Designing a minibinder against a rubrerythrin domain

A tyrosine near the C-terminus of the target, a rubrerythrin diiron-binding domain-containing protein, marked one end of a largely helical site rich in charged residues. An 89-residue minibinder was modelled against this site. All structures and changes in binding described here were computed, not measured.

Target sequence: MDLRKYTLEDLLLAAIKSEIESNEIYTKIAAKVKNGLLKDKLTFLAKEEQKHKEFIQKVYKKKFPKKKPLIPKTTPVPLPPLVIPDEDASLGNLLKNAMQAEQSAYDFYKSLAKQFTKDDKIRHTLSYFADMELQHYKILEIEKESMDRFEEADVYWPMVHAGP

Starting binder: GPRLSFEEWQARRQERRRPYHKEKRPMHLAALDWLIAELARVDSPEAAALREEAREVRAEIAAAEDLSDDLVERLKRAARRALRHLRRR

The binder met the site through helices 1 and 3, with helix 1 running from target L134 and Y137 to that tyrosine, Y156. Each round made substitutions in the binder and compared the variant with the baseline, the best design so far.

Round 1. A31E and R87E: predicted binding deteriorated sharply from the baseline. Binder A31, in helix 1, had rested against target Y156, while R87, in helix 3, only grazed target P158. The variant could not be placed reliably. A carboxylate may have been hard to accommodate beside the aromatic ring, although the charge reversal at 87 could also have contributed.

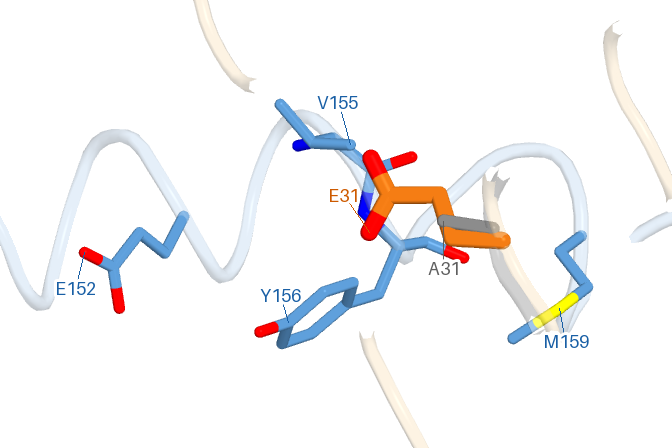
A31E, with the variant laid onto the earlier pose, near target V155, Y156 and M159 (old side chain gray, new one orange, target residues blue). In every panel, a dashed line is a polar contact in that particular model; a bond that most other predictions lack is treated as absent in the text.

Round 2. According to the prediction, the E73G/R81F variant bound far worse than the baseline. In helix 3, binder E73 had hydrogen-bonded to the side chain and backbone of target S90 and touched N93, while R81 lay against target D88. No dependable pose emerged. Glycine could not make those bonds, and phenylalanine was probably a poor neighbour for an aspartate.

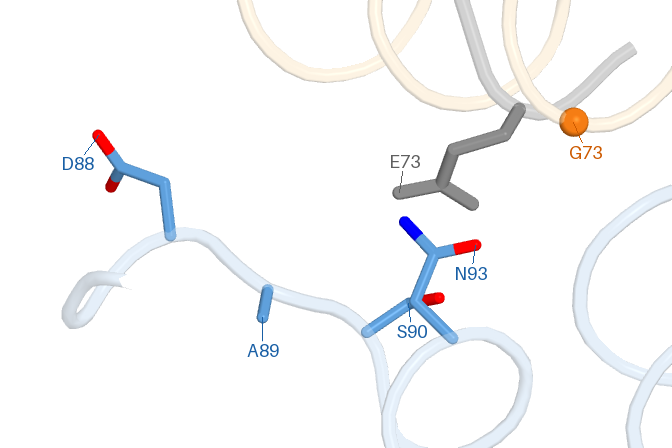
E73G beside target D88, S90 and N93.

Round 3. With R17Y and R80L, binding dropped steeply in the model. Binder R17, in helix 1, had formed a salt bridge with target D148, and R80, in helix 3, had hydrogen-bonded to the backbone of target D88. The variant's position was uncertain, but removing two positive charges from an acidic site was a plausible cause.

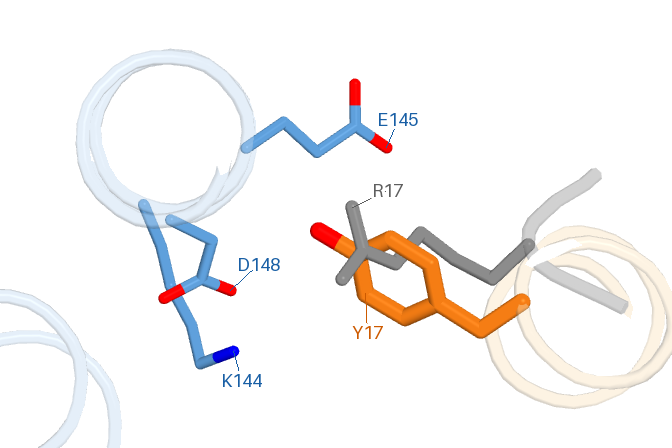
R17Y beside target K144, E145 and D148.

Round 4. W9M and A31P: computed binding fell below the baseline. Binder W9, in helix 1, had covered target Y137, K138 and E141 and hydrogen-bonded to E141. Methionine lacked its broad ring and hydrogen-bond donor, and proline may have distorted the helix beside target Y156. Without a trustworthy pose, both explanations remained tentative.

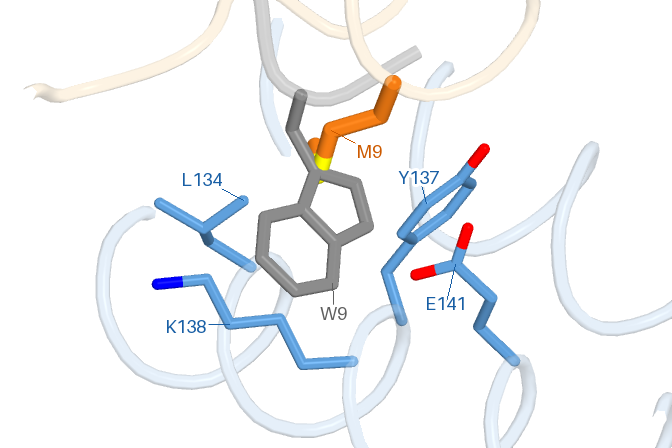
W9M beside target Y137, K138 and E141.

Round 5. The F6L/R13Y variant was predicted to bind far better than the baseline. In helix 1, binder L6 kept the phenylalanine's contacts with target Q103, Y106, L134 and Y137. Binder Y13 gave up the arginine's salt bridge to target E141, but still lay against M99 and E141, reached E145 and hydrogen-bonded to K144. The ring may have suited this mixed surface better, though neither substitution was tested alone. This variant became the baseline.

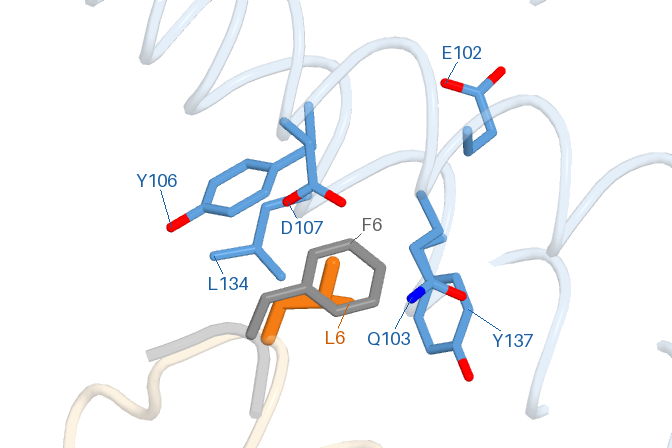
F6L among target Q103, Y106, L134 and Y137.

Round 6. A31Y and K76T were tried; modelled binding dropped sharply. Binder K76, in helix 3, had formed salt bridges with target D148 and E151, which a short, neutral threonine could not replace. Tyrosine may also have crowded target Y156, where alanine had fitted. The variant yielded no reliable complex.

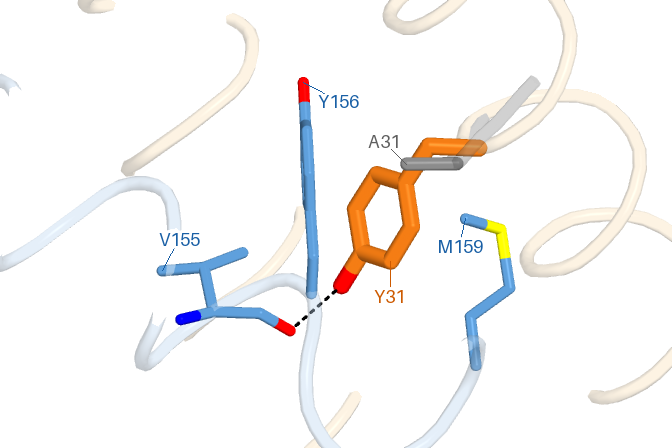
A31Y beside target V155, Y156 and M159.

Round 7. R3Y and A30M: predicted binding held about steady. Binder position 3, in a loop, made no lasting target contact with either side chain. In helix 1, M30 touched target M159 just as alanine had, so its extra length apparently added little. The baseline was retained.

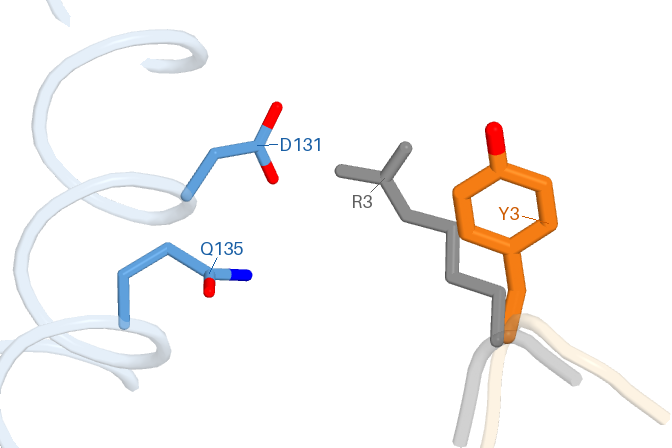
R3Y near target D131 and Q135.

Round 8. According to the prediction, the W9K/Q10H variant bound worse than the baseline. Binder W9 had lain against target K138 and E141, whereas lysine only brushed L134 and Y137. Binder Q10 had hydrogen-bonded to target Q103 and touched Y137, whereas histidine made no stable contact. Losing the large ring may have loosened this end of helix 1.

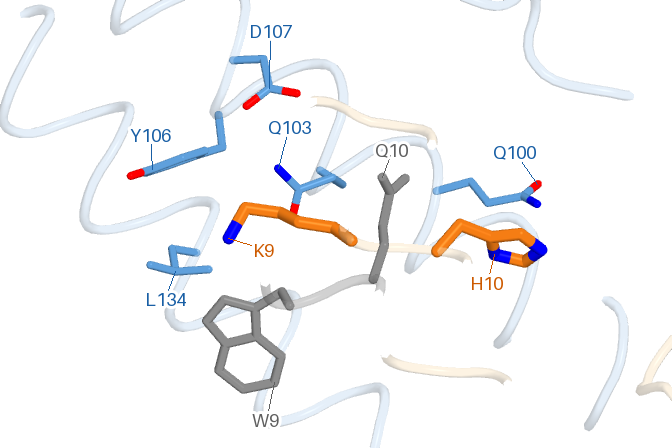
W9K and Q10H, with the old binder laid onto the new pose, near target Q103, Y106 and L134.

Round 9. With R17P and A79G, binding fell steeply in the model. Binder position 17 lost its salt bridge to target D148, and position 79, in helix 3, lost its contact with target V155. The pose shifted, and binder Y20 moved from target E152 to D148. Proline and glycine both tend to destabilize helices, which may have compounded these losses.

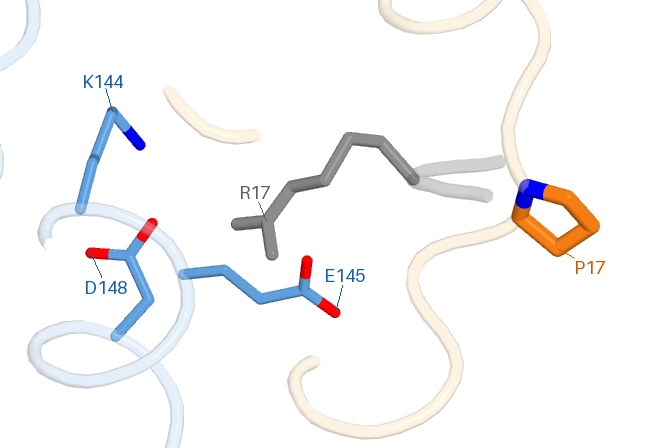
R17P beside target K144, E145 and D148.

Round 10. R17K and A31R: computed binding deteriorated greatly, and the pose was unresolved. Lysine preserved the charge facing target D148, though with a shorter reach. Arginine put a long side chain where alanine had met target Y156. Crowding at binder position 31 would fit the earlier rounds, but a specific need for arginine at 17 could not be excluded.

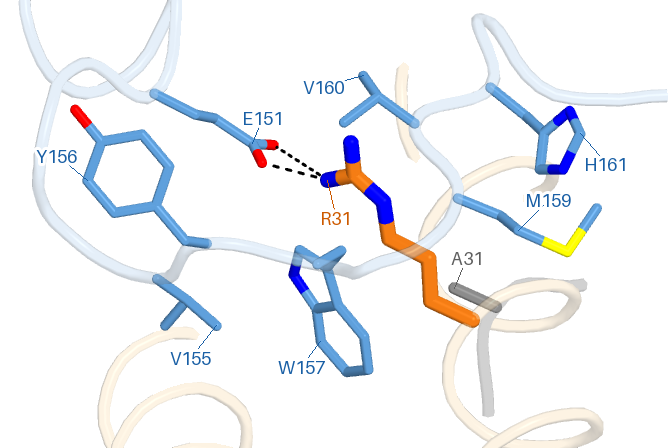
A31R near target E151, V155, Y156 and M159.

Round 11. The M27L/W34Y variant was predicted to bind worse than the baseline. In helix 1, binder M27 had spanned target Y156 and M159, but leucine reached only Y156. Binder Y34 kept the tryptophan's contacts with target P158, M159 and A162. Despite some new contacts elsewhere, binder K24 left target Y156 and binder Y13 left target M99. Branched leucine may have fitted less well than flexible methionine.

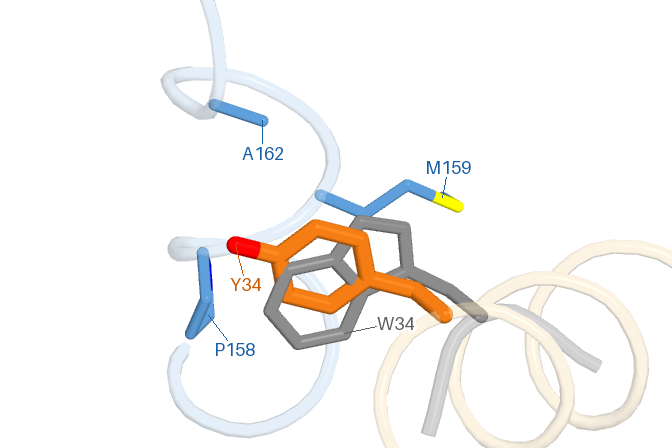
W34Y beside target P158, M159 and A162.

Round 12. Y20F and A31T were tried; modelled binding dropped sharply. Binder F20, in helix 1, still lay against target R149 and E152, but lacked the hydroxyl that had bonded to E152. Binder T31 merely skimmed target V155, Y156 and M159, while binder K24 and M27 lost contact with Y156 and M159, respectively. Even threonine's modest bulk may have disturbed the fit.

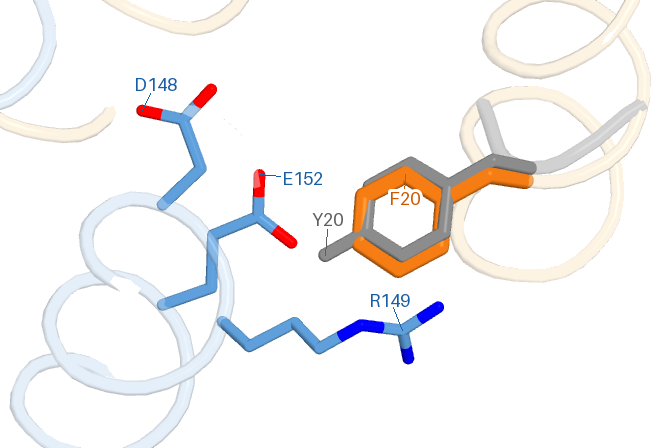
Y20F beside target D148, R149 and E152.

Round 13. Y20F and K24L: predicted binding fell far below the baseline. Binder F20 again lost the hydrogen bond to target E152, and now touched only R149. Binder K24, a helical turn away, had lain against target Y156 and formed a salt bridge with E152, which leucine scarcely reached. Removing both polar partners probably left that glutamate poorly compensated.

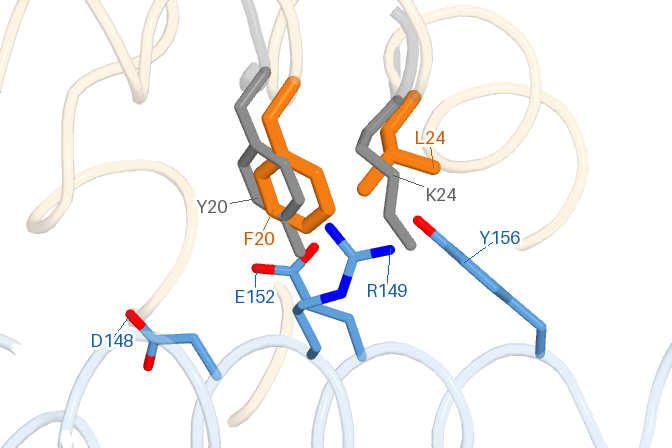
Y20F and K24L near target R149, E152 and Y156.

Round 14. According to the prediction, the Q10H/W34Y variant bound better than the baseline. Binder H10 lay against target Q103 and Y137, hydrogen-bonding to Y137 where glutamine had bonded to Q103. Binder Y34 preserved the contacts with target P158, M159 and A162, and binder W9 gained target L134. Both substitutions had appeared in poorer variants, which suggested that their partners there, W9K and M27L, had been the liabilities. This variant became the baseline.

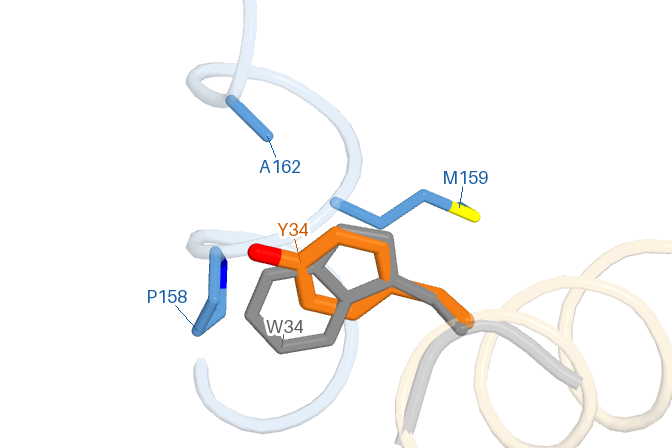
W34Y against target P158, M159 and A162.

Round 15. With K24P and Y34I, binding dropped steeply in the model, leaving no credible pose. Binder K24 had touched target Y156, and Y34 had covered target P158, M159 and A162. Proline may have kinked helix 1, and isoleucine offered no flat ring to lay over that nonpolar patch.

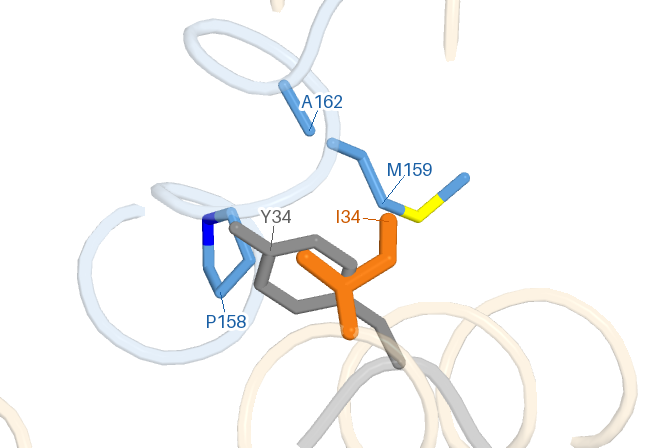
Y34I beside target P158, M159 and A162.

The best design came from round 14 and carried F6L, Q10H, R13Y and W34Y. It was predicted to bind far better than the starting design, with a confidently modelled interface.

Final binder: GPRLSLEEWHARYQERRRPYHKEKRPMHLAALDYLIAELARVDSPEAAALREEAREVRAEIAAAEDLSDDLVERLKRAARRALRHLRRR

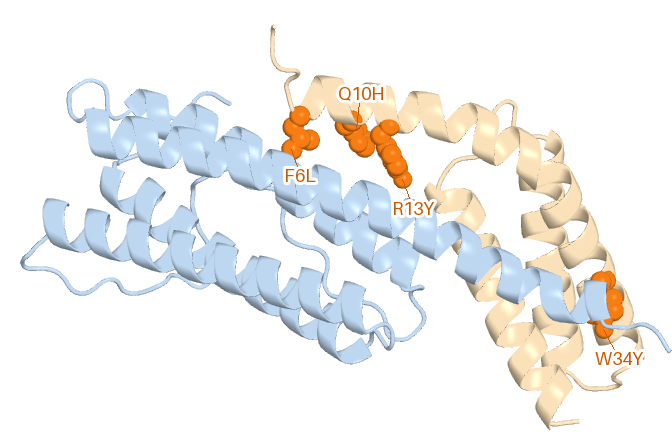
The final complex, with the target pale blue, the binder pale orange and side chains that differ from the start as orange spheres.

Because substitutions came in pairs, preferences at single positions remained inferences. At one end of binder helix 1, the predictions favored L6, W9 and H10 around target L134 and Y137, with Y13 over target M99, E141 and E145. In the middle, they favored R17 opposite target D148, and a tyrosine hydroxyl at 20 and lysine at 24 near target E152. At the far end, they favored flexible M27 and small A31 against target Y156, and an aromatic ring at 34 over target P158 and M159. On helix 3, they favored keeping polar E73, K76 and R80 facing target S90, D148/E151 and D88, respectively. They weighed against enlarging position 31, removing the partners of the target's acidic residues, and putting proline or glycine into the contacting helices.